The surface this nanobody covers is a run of loops near the C-terminal end of a pentapeptide repeat protein from Pseudanabaena, where aromatic and other hydrophobic side chains lie among polar ones.

Target sequence: MDAKEFLQVYRAGRKVFSNIDLVGADLQAIDLHKIDFSHALMSKANFANSKLCRANLTGADLSYSNLNSADLHRANLRYANLKGADLRNADLRGADLRGANLSWANMQDALFEGAQMTNVNFYNAKK

Starting nanobody: EVQLVESGGGLVQAGGSLRLFCAASGFTVDDYMMAWLRQAPGKRREWVATIANEEFDLYADSVKDRFTISRDNAKNTVSLQMNSLKPEDTAIYFCARAEQGGYLEREETFDYWGQGTQVTVSS

Predicted complex (target, then binder):
Amino acid sequence: MDAKEFLQVYRAGRKVFSNIDLVGADLQAIDLHKIDFSHALMSKANFANSKLCRANLTGADLSYSNLNSADLHRANLRYANLKGADLRNADLRGADLRGANLSWANMQDALFEGAQMTNVNFYNAKK
Amino acid sequence: EVQLVESGGGLVQAGGSLRLFCAASGFTVDDYMMAWLRQAPGKRREWVATIANEEFDLYADSVKDRFTISRDNAKNTVSLQMNSLKPEDTAIYFCARAEQGGYLEREETFDYWGQGTQVTVSS
């Protein structure tokens, strides 16, 4: 499903998109709060300035994605792949990051207060 | 040359407090993930606390709410404030640096180590 089809179905009321393929999709500045993106393939997707608060991102592939200034407040990111993601200015407060891969991520100015971060890989993450 | 030198260990009664210091040379502590680990007699070295960047720190469950890791960038030091000490906190305490990072709570993440400082908590 391409980004245009996804947005049409989402705006029509569907909230569960487990295992969706949105690799490289441009989804910037979109309100996606509480969406179920569990196990979604979203490498290199652009989520800059998007609202993903309380989204289910369990096991999602967000490698090399643009999450600059994204609202991930209280998102479920357990086991998510965030390798090389741009998280500059992202709001991760209260997010569940247990088991996530943040290797090579750029976390400059990201907010992590209250985040759960056991078993998170920070190899070469930029602070 | 990278060096880490721990100090501040000693003998303290249960319920007491100690502050450990780690003086770093050859690098700037603000640039790295810095940690405290400890080794009790006859046990494997275990992770205690990590300060990953200036905005977050992480603690082992056994020390949460009693210990505080911090750093002083002007003095290039990392410290561990230990309150409400228990006999089970008796150990050699090591300061450690991760060269490239990794998992905050895993010993193998850390590749430079001090020689350790002994903390003994008597009942």
């Amino acid at each position: 499903m391409d980004a245009k089809e996804f947005l049409q179905v989402y705006r029509a009321g569907r909230k569960v998109f487990s295992n969706i393929d949105l690799v490289g999709a441009d989804l910037q500045a979109i309100d996606l709060h509480k969406i179920d993106f569990s196990h979604a393939l979203m490498s290199k997707a652009n989520f800059a300035n998007s609202k993903l608060c309380r989204a289910n991102l369990t096991g999602a592939d967000l490698s090399y994605s643009n999450l600059n200034s994204a609202d991930l407040h209280r998102a479920n990111l357990r086991y998510a792949n965030l390798k090389g993601a741009d998280l500059r200015n992202a709001d991760l407060r209260g997010a569940d990051l247990r088991g996530a891969n943040l290797s090579w991520a750029n976390m400059q100015d990201a907010l992590f207060e209250g985040a759960q971060m056991t078993n998170v890989n920070f190899y070469n993450a930029k602070k | 040359e990278v060096q880490l030198v721990e100090s501040g260990g000693g003998l303290v009664q249960a319920g007491g407090s100690l502050r450990l210091f780690c003086a770093a040379s050859g690098f700037t502590v603000d640039d790295y993930m810095m940690a405290w680990l400890r080794q009790a007699p006859g046990k494997r070295r275990e992770w205690v606390a990590t300060i990953a960047n200036e905005e977050f720190d992480l603690y082992a469950d056994s020390v949460k709410d009693r210990f505080t890791i911090s750093r002083d960038n002007a003095k290039n030091t990392v410290s561990l404030q230990m309150n409400s000490l228990k006999p089970e906190d008796t150990a050699i305490y090591f300061c450690a640096r991760a060269e490239q990072g990794g998992y905050l709570e895993r010993e193998e993440t850390f590749d430079y180590w001090g020689q350790g400082t002994q903390v003994t908590v008597s009942s």

Every structure here, and every gain or loss in binding, is a computational prediction that no experiment has checked. Numbering runs sequentially along each chain, without an antibody scheme. All mutations are in the binder, and each design is compared with the reference, the best design so far.

## Position 58

The binder's Leu58, in CDR2, only grazes the target's Met117. What does L58M do?

The mutation is predicted to be harmful, and the start remains the reference. No reliable model of the complex emerges, so contacts cannot explain the loss.

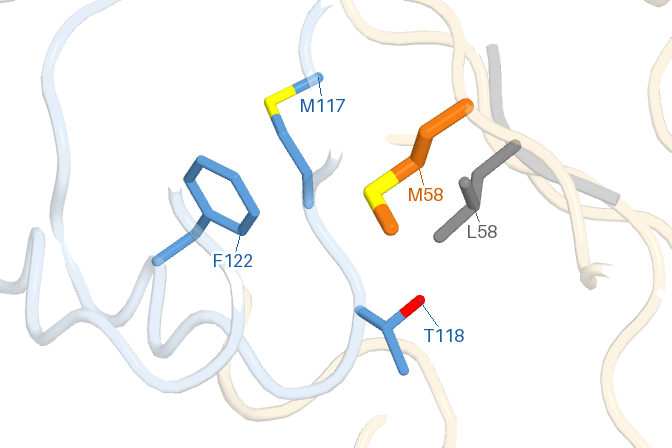
L58M beside target Met117, Thr118 and Phe122, with the old side chain gray, the new one orange and target residues blue. Only one of the repeated predictions is pictured each time, with dashes for its possible hydrogen bonds; a bond that most other predictions lack is treated as absent in the text.

## Position 104

In CDR3, Leu104 rests against the target's Phe122. How does a larger, aromatic side chain fare in L104W?

This design is expected to be a weaker binder. Its placement is uncertain, but tryptophan may be too bulky for the space leucine fills.

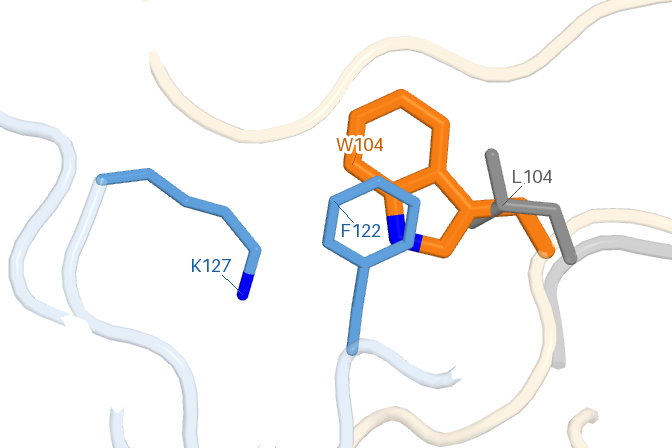
L104W with target Phe122 and Lys127.

## Positions 103 and 105

The binder's Tyr103 lies along target Asn119, Val120 and Asn121. Nearby in CDR3, Glu105 contacts target Thr118 and hydrogen-bonds to the backbone of Asn119. What follows from Y103L+E105N?

The pair is predicted to be harmful, and no dependable pose results. Losing the broad ring, the long acidic side chain or both could be responsible.

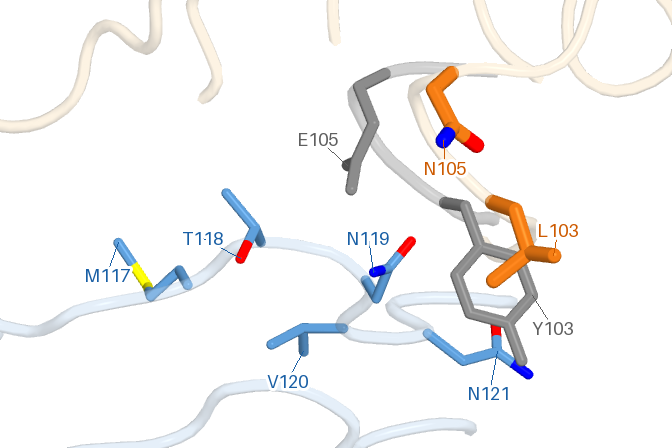
Y103L+E105N laid onto the reference pose, with target Met117 through Asn121.

## Positions 30 and 31

In CDR1, Asp30 makes a backbone hydrogen bond to the target's Lys127, which binder Asp31 brushes. Where does D30L+D31R lead?

A weaker binder is expected, with no clear binding geometry. Removing acids and adding arginine near a lysine may be electrostatically unfavorable, though neither mutation is tested alone.

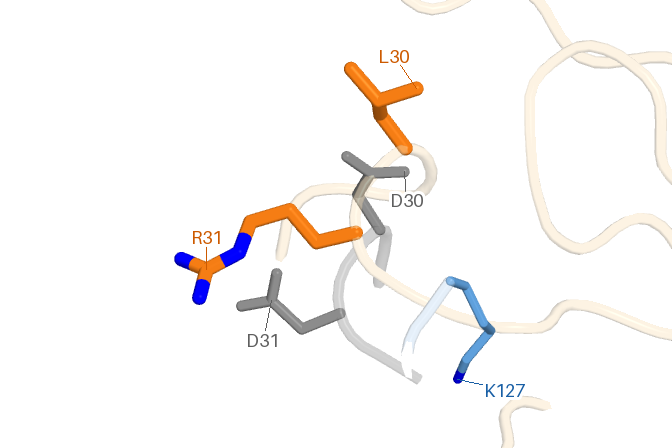
D30L+D31R near target Lys127.

## Position 105

Recall that binder Glu105 meets target Thr118 and the Asn119 backbone. What happens with E105N alone?

It is predicted to be harmful even with the binder's Tyr103 intact. The new contacts are uncertain, but a shorter, neutral amide may be a poorer partner for that backbone.

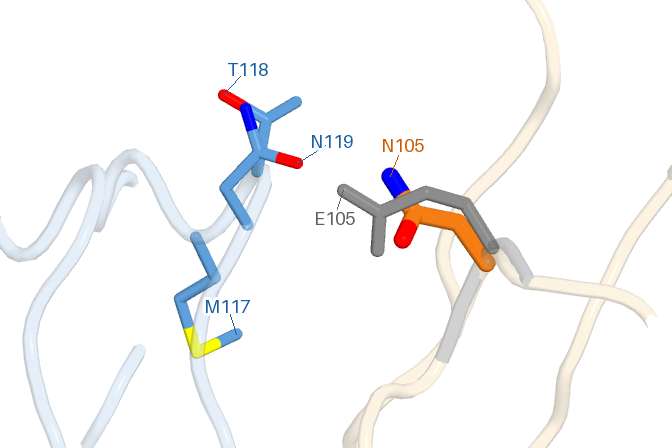
E105N laid onto the reference pose, with target Met117, Thr118 and Asn119.

## Positions 55 and 57

In CDR2, Glu55 skims target Ala110 and Leu111, while Asp57 has no lasting contact with the target. Does E55S+D57I matter?

Yes: this design is expected to be a stronger binder and becomes the reference. Ser55 lightly touches target Ala110 and Phe112, and Ile57 finds no steady partner, so direct contacts explain little. Shedding negative charge near a largely hydrophobic patch may help, but the credit belongs to the pair.

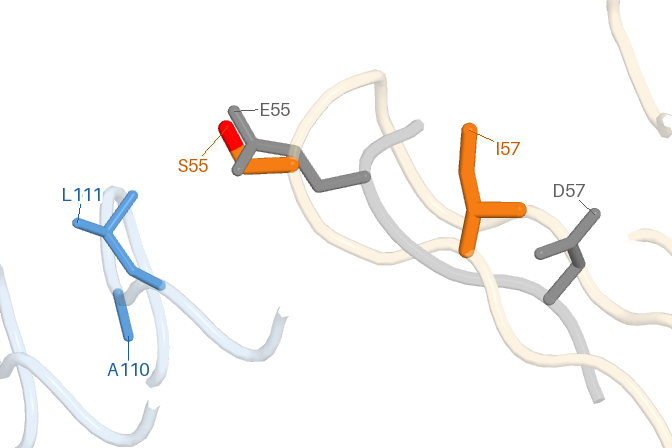
E55S+D57I with target Ala110 and Leu111.

## Positions 30 and 55

The binder's Ser55 now sits lightly by target Ala110 and Phe112, and its Asp30 retains the backbone bond to target Lys127. What should we expect of D30A+S55M?

Together they are predicted to be harmful, and both are dropped. Ala30 loses steady contact, and Met55 merely grazes target Asp109, Ala110 and Leu111. Binder Asn53 gains a hydrogen bond to the backbone of target Lys127, and binder Arg71 no longer sits near that lysine's like charge, but these shifts apparently do not compensate.

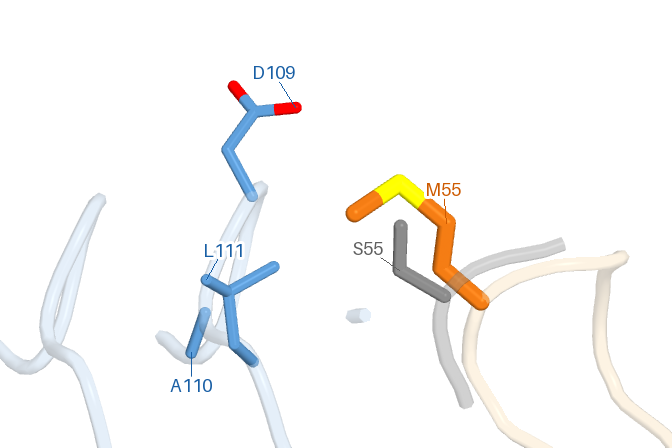
S55M with target Asp109, Ala110 and Leu111.

## Position 31

Binder Asp31 makes only glancing contact with target Lys127. What if D31E lengthens it while keeping the charge?

The mutation is predicted to be harmless but no real help, so the reference stands. Glu31 gains a backbone hydrogen bond to Lys127 as binder Asp30 loses its own, plausibly an even trade. The binder's Arg71 again parts from that lysine, without evident benefit.

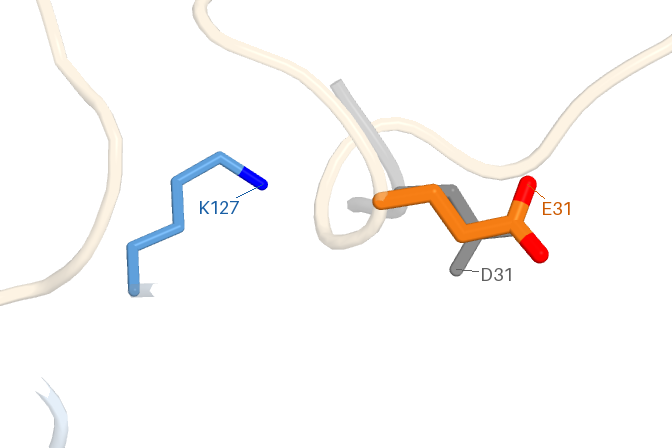
D31E beside target Lys127.

## Positions 100 and 105

Gln100 in CDR3 lies against target Tyr123, hydrogen-bonds to it, and pairs backbone to backbone with target Asn124. Binder Glu105 still meets target Thr118 and Asn119. How does Q100I+E105N turn out?

The design is expected to be a much weaker binder and cannot be placed reliably. Isoleucine lacks glutamine's hydrogen-bonding amide, which may add to the cost that E105N showed on the earlier reference.

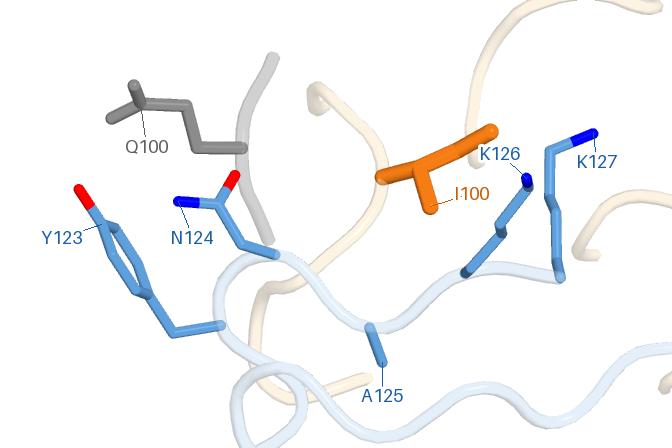
Q100I laid onto the reference pose, with target Tyr123 through Lys127.

## Position 58 again

With E55S+D57I in place, binder Leu58 sits against target Met117. What does L58M do here?

This time it is predicted to be helpful, and it joins the reference. Met58 keeps the contact with Met117. Since the same mutation was unfavorable at the start, the neighboring changes may have positioned CDR2 so that a flexible methionine fits better. A mutation's value can depend on its background.

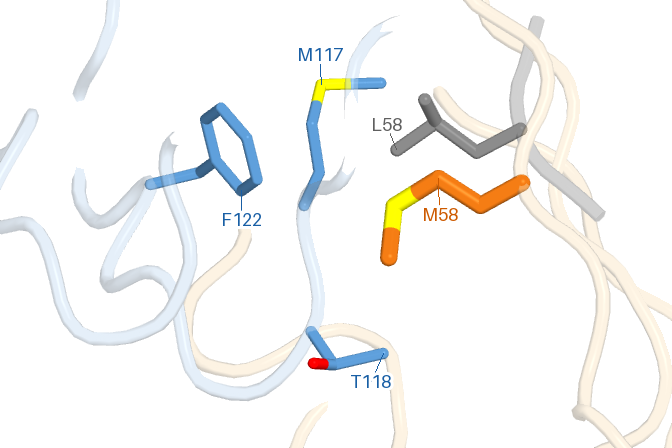
L58M with target Met117, Thr118 and Phe122.

## Positions 100 and 102

The binder's Gln100 engages target Tyr123 and Asn124, while its Gly102 shares a backbone hydrogen bond with target Phe122. What comes of Q100N+G102F?

The combination is predicted to be very harmful, leaving no trustworthy pose. A shorter amide might fall short of Tyr123, and a ring replacing glycine might obstruct the backbone pairing. This design cannot separate the two.

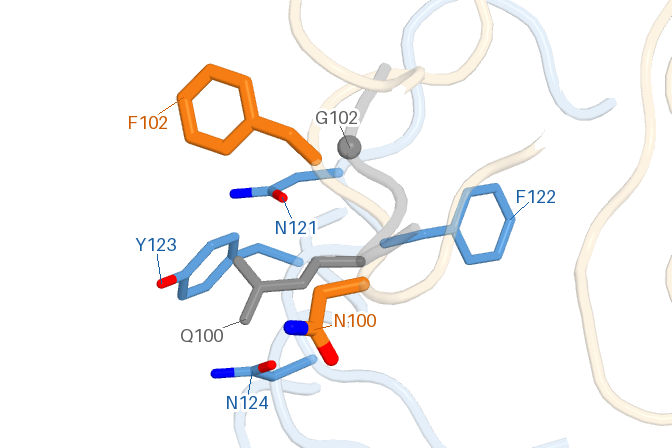
Q100N+G102F with target Asn121 through Asn124.

## Position 102

Now take binder Gly102 alone, paired with the backbone of target Phe122. What is the effect of G102W?

A far weaker binder is expected, again without a settled pose. Both aromatic replacements fit the inference that this close backbone approach needs glycine's small size or flexibility, although smaller substitutes are untested.

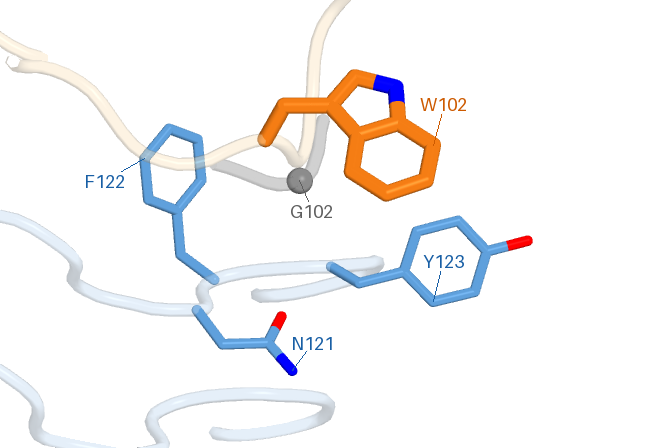
G102W with target Asn121, Phe122 and Tyr123.

## Position 101

Next door, binder Gly101 scarcely touches target Phe122 and Tyr123. How does the loop take G101N?

This mutation is predicted to be severely harmful. The sparse original contacts do not explain why, and the new ones are uncertain. Perhaps glycine permits a bend that aligns its neighbors with the target's backbone.

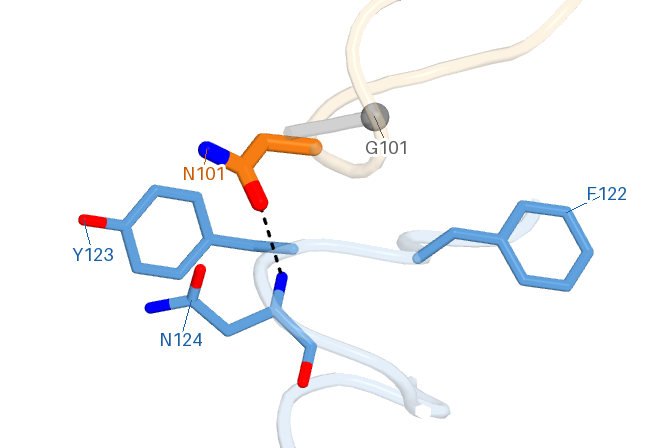
G101N with target Phe122, Tyr123 and Asn124.

## Positions 56 and 105

Phe56 in CDR2 nestles among target Met107, Phe112, Met117 and Phe122, while binder Glu105 meets target Thr118 and the Asn119 backbone. What happens when F56L+E105D shrinks both?

The result is expected to be a stronger binder and becomes the reference. Leu56 touches the same hydrophobic cluster, perhaps fitting it more comfortably. Asp105 keeps the Asn119 bond but leaves Thr118. The gain comes despite other losses: binder Ala52 stops packing against target Lys127, and binder Ser55 gives up contact with target Leu111 and backbone pairing with Phe112.

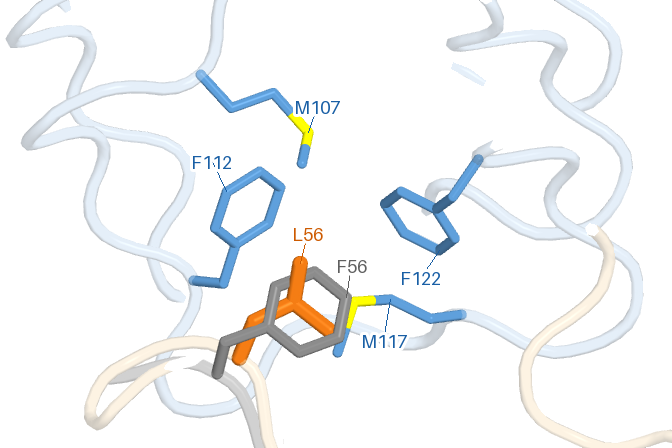
F56L among target Met107, Phe112, Met117 and Phe122.

## Position 105 again

Binder Asp105 hydrogen-bonds to the backbone of target Asn119. What does reversing that mutation with D105E do?

The reversal is predicted to be helpful and is kept. Glu105 makes the same bond, while binder Met58 gains contact with target Thr118. Around target Lys127, the binder's Asp31 takes over the backbone bond from Asp30, its Ala52 trades a backbone bond for packing, and its Arg71 is no longer close. Glutamate's reach may let the whole interface settle better. Only F56L remains of the previous pair, which points to leucine as the source of that gain.

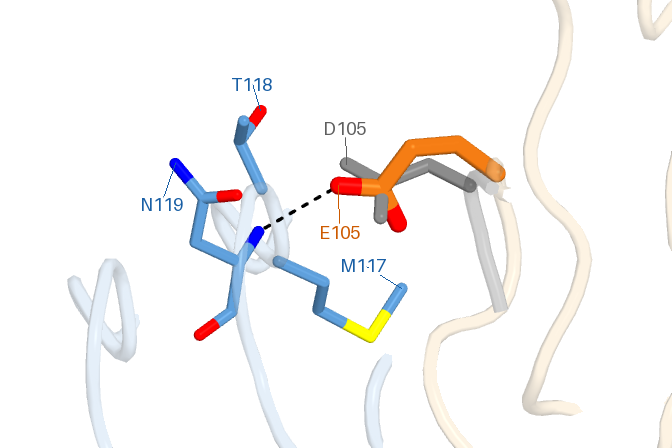
D105E with target Met117, Thr118 and Asn119.

## Position 103

Binder Tyr103 still covers target Asn119, Val120 and Asn121. How does the larger ring of Y103W compare?

This design is expected to be a weaker binder, so tyrosine stays. Trp103 touches the same residues, so the contacts do not explain the loss. Tyrosine's shape may simply suit this partly polar surface better.

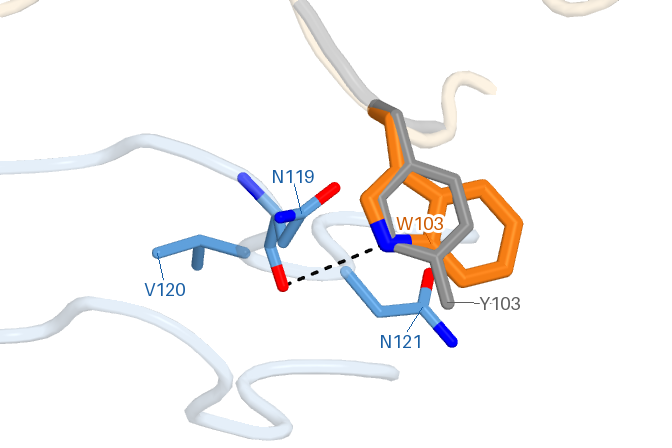
Y103W with target Asn119, Val120 and Asn121.

## What the target asks of a binder

The best design carries E55S+F56L+D57I+L58M. It is expected to be a much stronger binder than the start, and its interface is modelled with moderate confidence.

Final sequence: EVQLVESGGGLVQAGGSLRLFCAASGFTVDDYMMAWLRQAPGKRREWVATIANESLIMYADSVKDRFTISRDNAKNTVSLQMNSLKPEDTAIYFCARAEQGGYLEREETFDYWGQGTQVTVSS

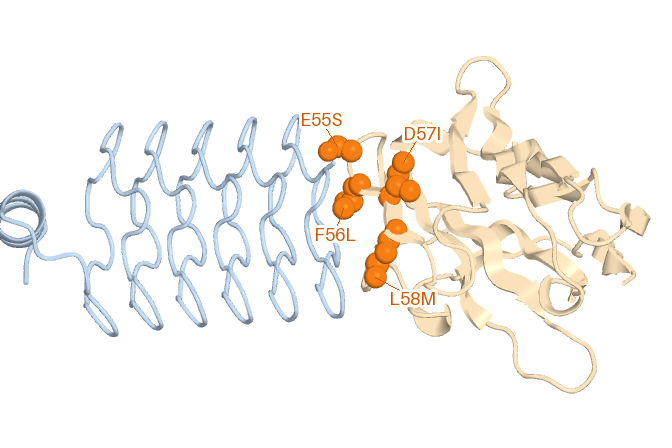
The whole final complex, with the target pale blue, the binder pale orange and side chains that differ from the start as orange spheres.

The predictions favor preserving CDR3, which follows the target from Asn119 to Asn124. The binder's Gln100 and Gly102 pair with the target's backbone, with Gly101 between them. Binder position 103 prefers tyrosine to tryptophan, 104 favors leucine against target Met117 and Phe122, and 105 favors glutamate over shorter side chains at the target's Asn119 backbone.

The predicted gains lie in CDR2. They favor leucine at 56 against target Phe112, Met117 and Phe122, and serine at 55 together with isoleucine at 57. In the final model, that small polar serine hydrogen-bonds to target Glu113 and the Phe112 backbone. Methionine at 58, against target Met117 and Thr118, helps only once the 55 and 57 pair is present.

Above all, the predictions argue against replacing the binder's glycines at 101 and 102. They also disfavor tryptophan at 103 or 104, and exchanging the CDR1 acids near target Lys127 for a hydrophobic and basic pair.